Mutations in a minibinder against a Nicotiana retrotransposon gag domain-containing protein

The binder covers a largely helical surface of a retrotransposon gag domain-containing protein from Nicotiana, where nonpolar side chains lie among polar and charged ones. All effects on binding are inferred from computed structures, and none has been tested by experiment.

Target sequence: MPPYLKIYDGTTNPEDHIIHYVATVKGNDLSKEEVPSVLLKKFGETLTGGALTWYSQLPTRSIATFEEMADKFITAYVGAKKAEARVKDIFAIRQMHGERIRDFLARFNRVIMSLPNVTERMAVAAFQNGLNRNGSRATRKLLSRLMKYPPTTWEEIHNAYCAKVRADEDDINSPTQRLMSLQIEAKKDHRNEGQRDQLGPRSGQERHQPYVRTSAPPPP

Starting binder, 68 residues: SDEKEKIKQIIKYLRNQFKSLEEKKDISPFVVDFIEEILKELVKSPDENFLGKVIELESLFDMLSKQQ

A model of the two together, with the target as the first chain:
Amino acid sequence: MPPYLKIYDGTTNPEDHIIHYVATVKGNDLSKEEVPSVLLKKFGETLTGGALTWYSQLPTRSIATFEEMADKFITAYVGAKKAEARVKDIFAIRQMHGERIRDFLARFNRVIMSLPNVTERMAVAAFQNGLNRNGSRATRKLLSRLMKYPPTTWEEIHNAYCAKVRADEDDINSPTQRLMSLQIEAKKDHRNEGQRDQLGPRSGQERHQPYVRTSAPPPP
Amino acid sequence: SDEKEKIKQIIKYLRNQFKSLEEKKDISPFVVDFIEEILKELVKSPDENFLGKVIELESLFDMLSKQQ
């Protein structure tokens, strides 16, 4: 009866589950010749959640022996745990209270670079999900821009920030940064950020300048 | 053919979990798009990464359910 089979909860070492399962089946009143087929037949009854999902999608007749089943189970679950860890790491990155977008972008980019196989869609979704909806005006402006012109690549997010939001965050609309008006005169050797010479009015009309720039997607 | 039906059941299970999550949480449209893309990939081309994609979605649903 099933009550004597320990259920795999998805959190423990899959090899330990296999060892315990084999011991339990062998502890029943079975001949040596019956054990291999019982091991294969009853393994699915020990699975729940994602492990049962994995088991259920296996092609019929794809696994002939319990040893093959056990190897595939261990391999699949190690790979799935790596995928789970990647999702947890990237979707846990959230903009801190008072953190500037440029600093959040830098932190996020470091995490992306440290993780294998982060897709463009994953990066875009996790970054936008991590922006503080109740944050600075610059953060809400970036959020609004991304909603109007949805990016498909990580590069497009960086470009949207640089084109539309960076000046508002760094030098023009920051109360602290406005006291630094002398920096305008000292920026003669800054080329990219030197576009601050166009410190024309910080427009409260940013929604009147929709930018429909679709850069070529960066290589993955 | 039996594999295709099993895959359909798994995808239906994931969509039901997602719908339940959406009823309780205000989910970013970018996250919705990401989830839908993964679900479409599961339908189109079940491959060696199938379990990983399922676990990715389940993990993401769990994280989103715990975020404010």

At the start, binder helix 1 lies against target T53, S56, Q57, P59 and T60. Helix 2 covers target residues from R121 to N129 and around M147, while helix 3 runs from target W54 past A80 to F91. Each mutant is made from, and compared with, the best design so far, called the template. Residues belong to the binder unless identified as the target's.

1. E3M, G52L and L64S together are predicted to impair binding severely. In the template, E3 rests on target P59 and hydrogen-bonds to the backbone of target T60, while G52 and L64 in helix 3 only graze the surface. Methionine cannot keep that hydrogen bond, but the mutant has no reliable placement on the target, and the loss cannot be assigned to one mutation.

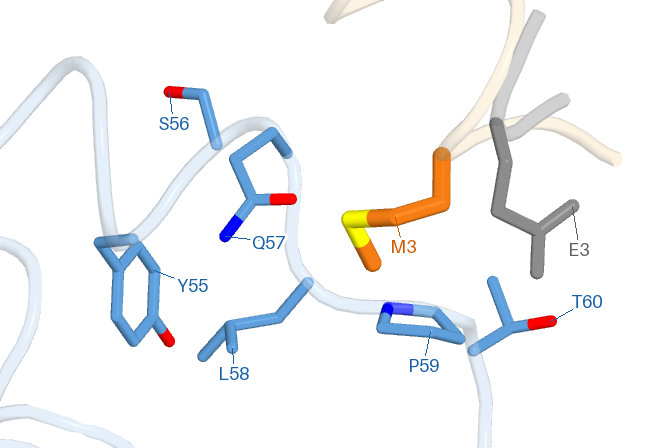
E3M is laid onto the template's pose, with the old side chain gray, the new one orange and target residues Y55 to T60 blue. These views use one predicted model apiece and draw its polar contacts as dashes; the text follows the consensus of the predictions, so the two can differ.

2. I10V, in helix 1, is expected to enhance affinity. Isoleucine contacts target T53 and Q57, whereas valine, one carbon smaller, keeps only the first. E3 also loses its hydrogen bond, and M63 its contact with target V87. These losses do not explain the gain. I10V is carried forward in the template.

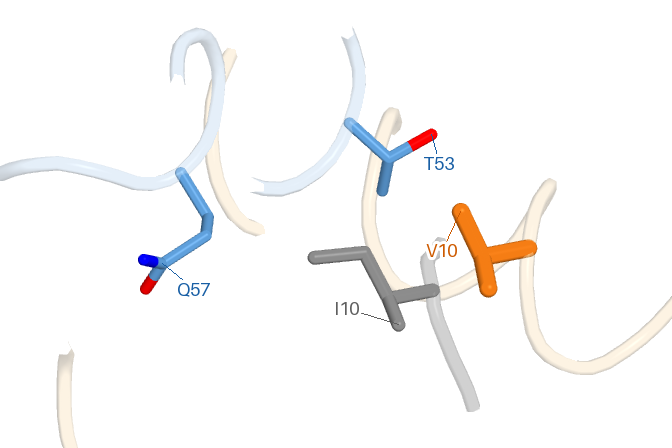
I10V is shown with target T53 and Q57.

3. The combination of F50Y, I55V and L64V in helix 3 is disfavored by the calculation. Position 50 shifts from target Q57 to T53, V55 retains target A80 and E84, and V64 has no stable partner. Elsewhere, F30 trades target V124 and A125 for L143, S28 loses a hydrogen bond, and E41 gains a salt bridge to target R121. No single cause stands out.

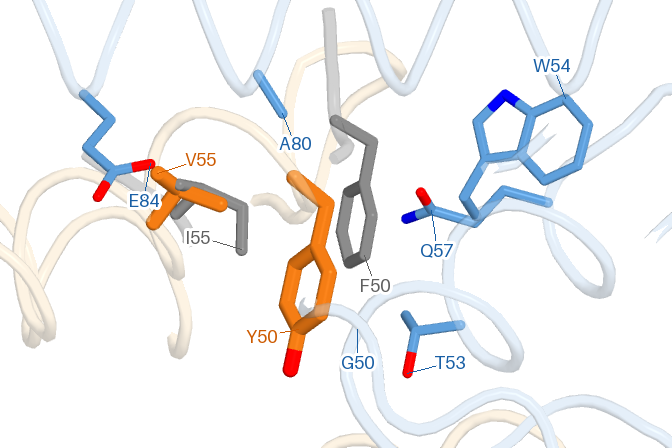
I55V and F50Y are shown with target T53, Q57, A80 and E84.

4. With E3M, V31S and S59E, the design is much less likely to bind, by the model. Of the three template residues, only V31 is firmly engaged, against target A125 and N129. Serine may weaken that packing, and E59 may repel the nearby target E84, but no dependable complex is available to check either idea.

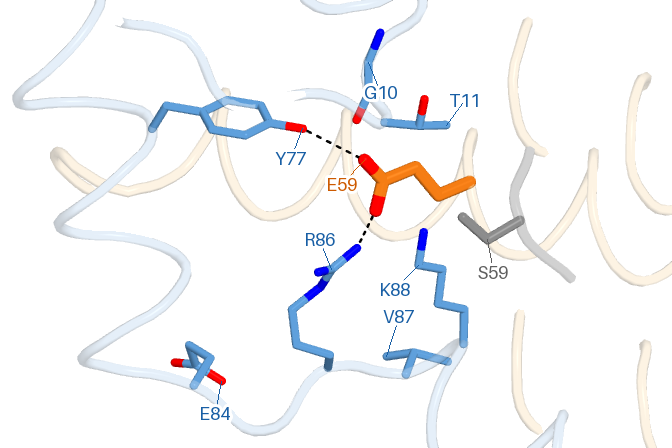
S59E is shown with target E84, R86, V87 and K88.

5. V31S alone is predicted to be strongly deleterious. The binding geometry is again uncertain, so this mutation could by itself account for the previous result. Valine's branched, nonpolar side chain probably seats helix 2 on target A125 and N129 in a way that the smaller, polar serine cannot.

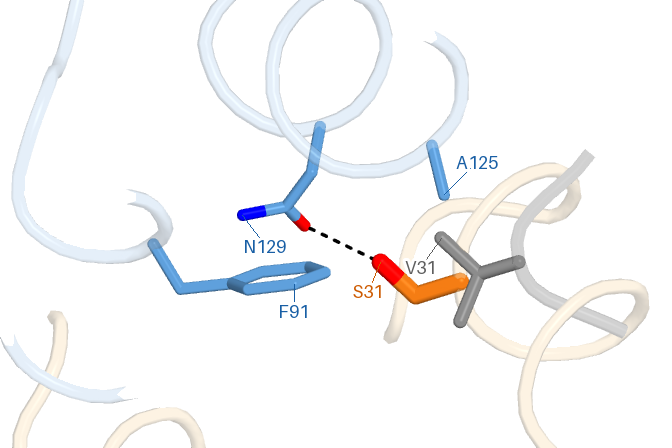
V31S is shown with target F91, A125 and N129.

6. K6L is expected to reduce affinity sharply. Lysine lies against target S56, whereas leucine meets target L52, and V10 moves from target T53 to G49. The two changes of partner suggest that helix 1 slips into a less favorable position.

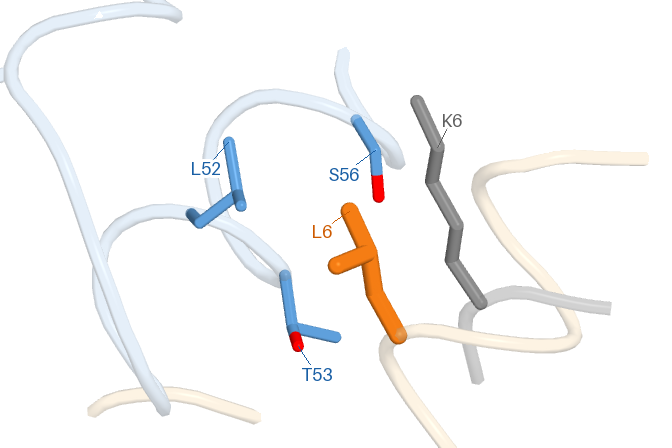
K6L is shown with target L52, T53 and S56.

7. I7V is predicted to be neutral. This helix 1 isoleucine has no persistent target contact, and valine only brushes target Q57, consistent with a peripheral site. D26 gains a backbone hydrogen bond with target R133, and I55 loses target A80. The template keeps I7.

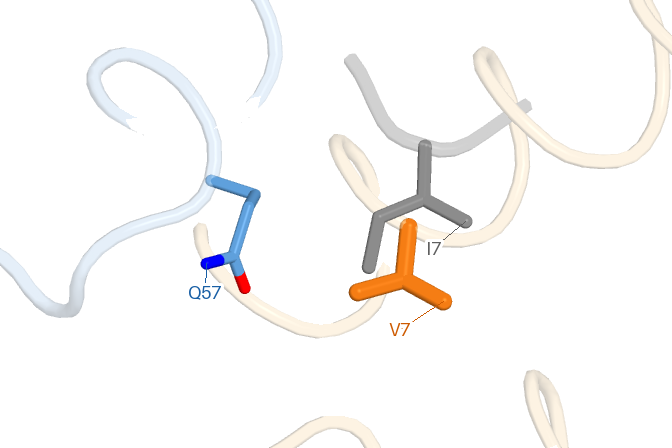
I7V is shown with target Q57.

8. D26E, F50Y and S59D are together strongly disfavored by the calculation. In the template, loop residue D26 forms a salt bridge with target R133, F50 contacts target Q57, and S59 skims target E84 and V87. An acid near target E84 may be repelled, but the mutant cannot be placed with confidence, and the other mutations may contribute.

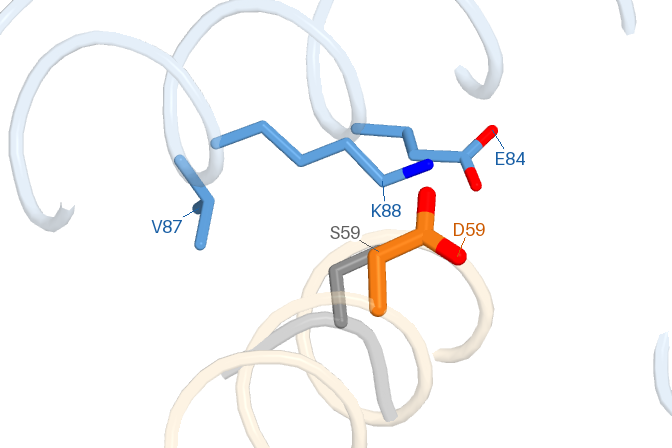
S59D is laid onto the template's pose beside target E84, V87 and K88.

9. V31N is predicted to impair binding greatly. No well-defined complex emerges once valine's packing against target A125 and N129 is removed. Asparagine is closer to valine in size than serine is, so polarity or shape seems to matter here beyond volume alone.

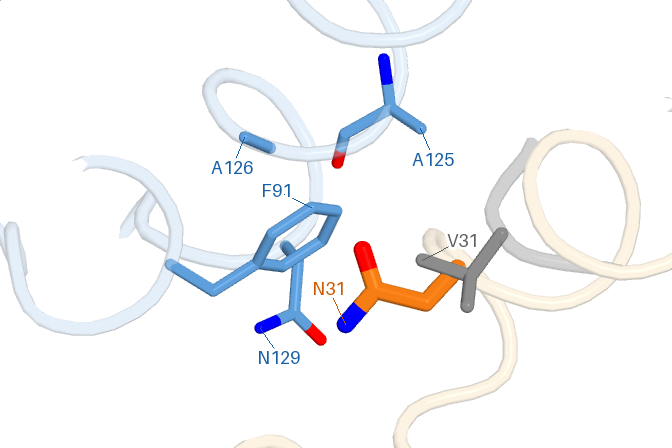
V31N is laid onto the template's pose beside target F91, A125, A126 and N129.

10. I38T, G52I and S59T together are predicted to improve binding. In helix 2, T38 hydrogen-bonds to target R121, where isoleucine had no lasting contact. In helix 3, two glancing contacts become firm: I52 rests on target A83, and T59 on target E84, V87 and K88. The new hydroxyl at 38 suits an arginine partner, and the added carbons at 52 and 59 plausibly fill gaps, though no contribution is isolated. L51 and I55 also gain packing, while S28 and P29 lose contacts. All three mutations join I10V in the template.

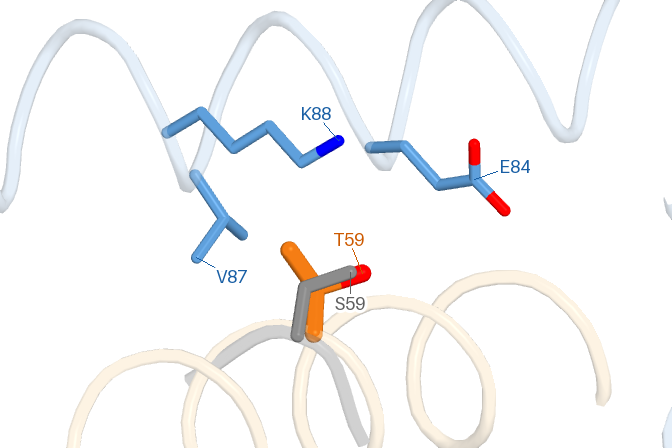
S59T is shown with target E84, V87 and K88.

11. V31K is expected to reduce affinity substantially. Lysine keeps valine's contact with target N129 and reaches target F91, but M63 loses target F91 and A92. The long, charged side chain may disturb the packing of helix 3, a cost that new contacts from S28 and F30 to target N129 apparently do not offset.

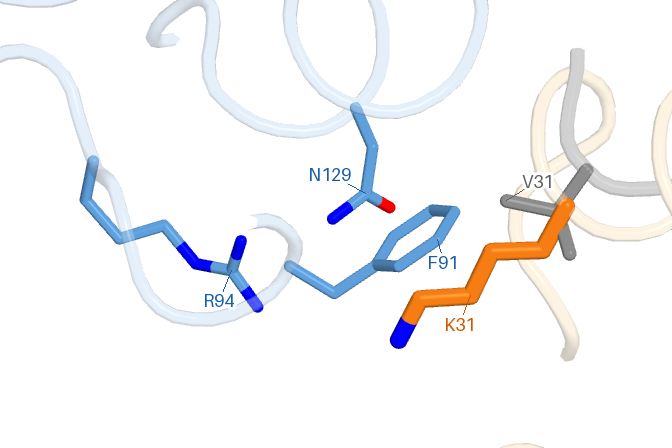
V31K is shown with target F91, R94 and N129.

12. K6L, made on the current template, is predicted to be neutral. K6 now makes only marginal contact with target S56, and leucine settles against that residue without changes elsewhere. The contrast with mutant 6 suggests that the effect depends on how the rest of the binder sits. The mutation is not retained.

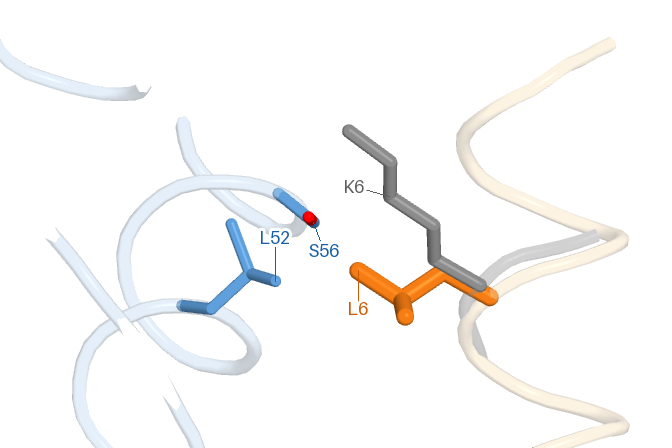
K6L is shown with target L52 and S56.

13. The mutant carrying F30S, E37Q and L60F is far less likely to bind, by the model. S30 hydrogen-bonds to target Q128 but gives up the ring's contacts with target L143 and M147. Q37 engages target R121, and F60 stays on target F91. F34 loses target F91, however, and V31 and M63 each lose a partner. Lost nonpolar packing at 30 and crowding at 60 are both plausible causes.

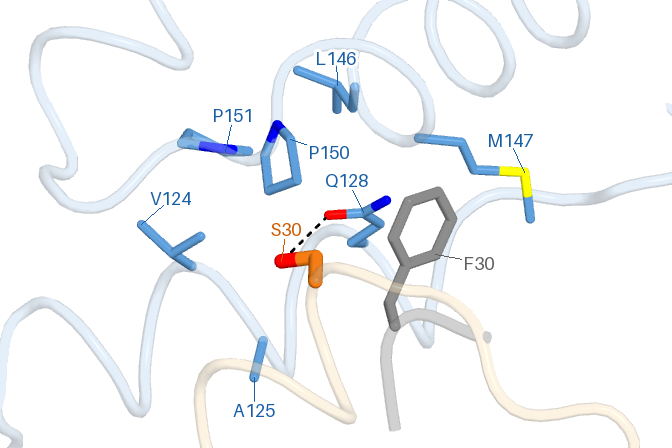
F30S is shown with target V124, A125, Q128 and M147.

14. E3D, D26P and F30M are jointly predicted to be deleterious. D3 contacts target S56, and P26 loses a faint contact with target R133. M30 keeps target Q128 but leaves L143 and M147 for target V124, A125, P150 and P151. F34, L51 and I52 lose contacts while others appear, suggesting a shifted, poorer fit.

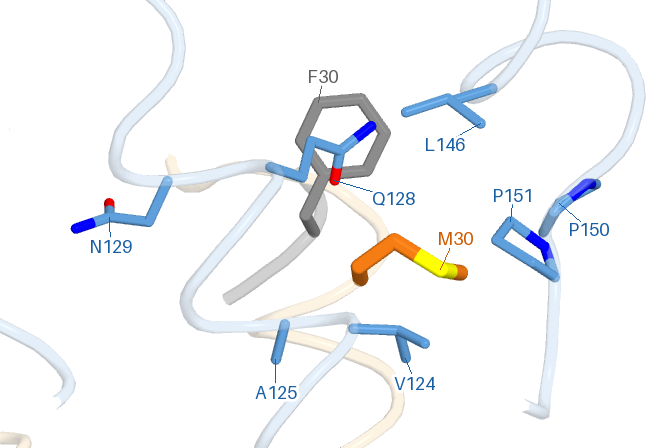
F30M is shown with target V124, A125, Q128, P150 and P151.

15. E56W, in helix 3, is heavily disfavored by the calculation. Tryptophan preserves the packing against target V87 and M122 but cannot form glutamate's salt bridge with target R86. I52 and M63 also lose target A83 and A92, respectively. The charge pair probably matters, and the bulky ring may displace the helix as well.

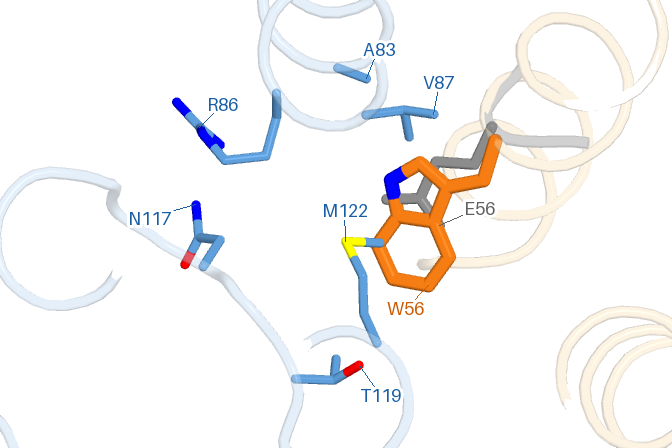
E56W is shown with target A83, R86, V87 and M122.

16. E3R, K6L and I55V are expected to leave affinity about unchanged. R3 hydrogen-bonds to the backbone of target Q57, a residue that F50 no longer contacts, and L6 lies on target S56. V55 retains isoleucine's partners, target A80, A83 and E84, so a smaller branched side chain seems adequate in this combination. The template stays the same.

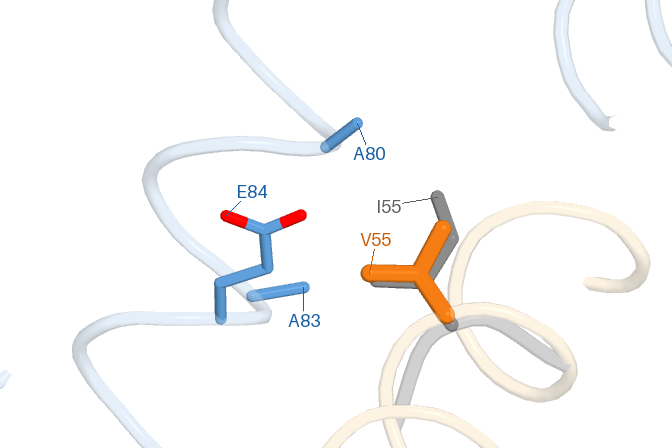
I55V is shown with target A80, A83 and E84.

17. D26Y, T38Y and E56Y are predicted to impair binding severely. They replace a loop residue near target R133, the hydrogen-bond partner of target R121 and the salt-bridge partner of target R86. Large rings may fit poorly where these polar pairs formed, but the bound arrangement is too uncertain to tell.

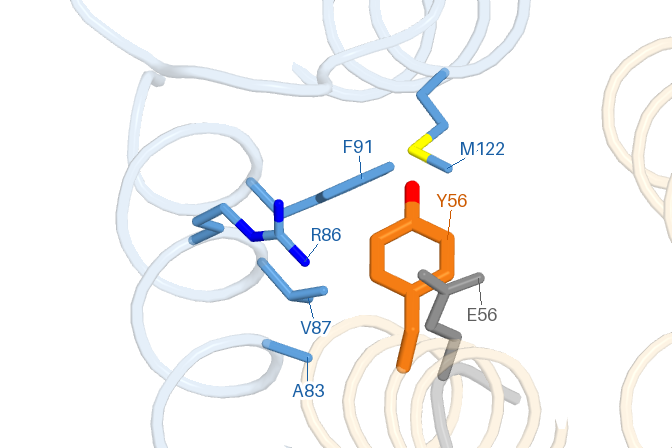
E56Y is shown with target R86, V87, F91 and M122.

18. E3N, F30Q and F34M are expected to reduce affinity. N3 remains peripheral, and Q30 contacts target A125 and Q128 but not the nonpolar L143 and M147 of the target. M34 keeps phenylalanine's packing partners, without the backbone hydrogen bond to target R121. L51 and I52 also lose contacts. Removing the aromatic rings may loosen the fit, although their roles are not separated.

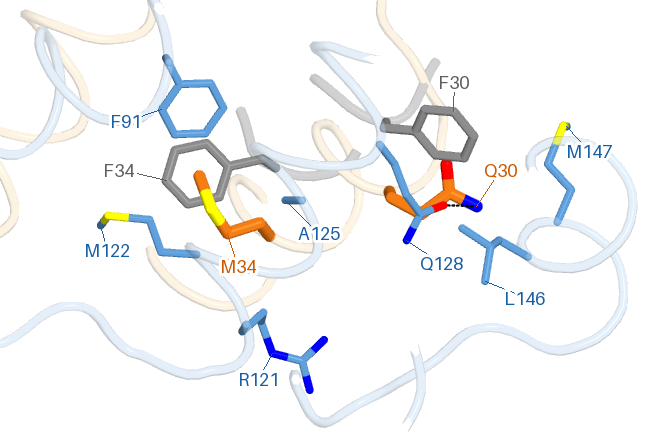
F30Q and F34M are shown with target F91, R121, A125, Q128 and M147.

The best design overall is mutant 10, which carries I10V, I38T, G52I and S59T. It is predicted to bind far better than the starting design, and its interface is modeled with confidence.

Final sequence: SDEKEKIKQVIKYLRNQFKSLEEKKDISPFVVDFIEETLKELVKSPDENFLIKVIELETLFDMLSKQQ

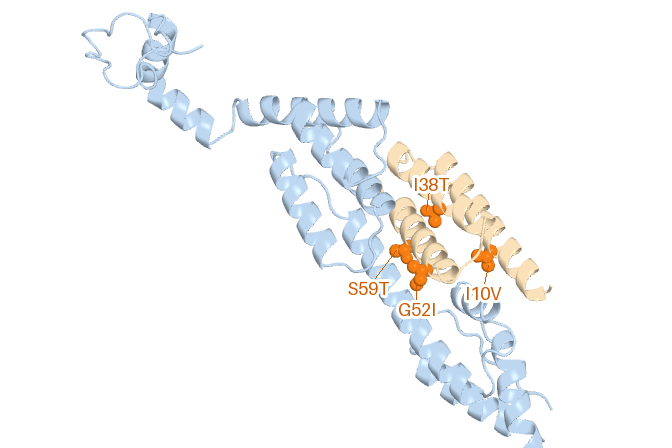
The final complex is shown with the target pale blue, the binder pale orange and the side chains that differ from the start as orange spheres.

The predictions favor an interface carried by helices 2 and 3. In helix 2, they favor a compact, nonpolar valine at 31, against target N129. Aromatic rings appear to suit position 30, against target Q128, L143 and M147, and position 34, against target F91, R121, M122 and A125, though both were changed only in combinations. In helix 3, branched side chains at 52, 55 and 59 cover the target helix from A80 to K88, and the nonpolar L60 and M63 meet target F91. The target's arginines take polar partners: glutamate at 56 for target R86, and T38 and E41 for target R121. Helix 1 contributes little direct contact, although valine is preferred to isoleucine at 10.

The predictions argue most clearly against polar or charged residues at 31 and a bulky aromatic in place of E56. On weaker evidence from combined mutations, they also disfavor replacing F30 or placing an acid at 59, beside target E84.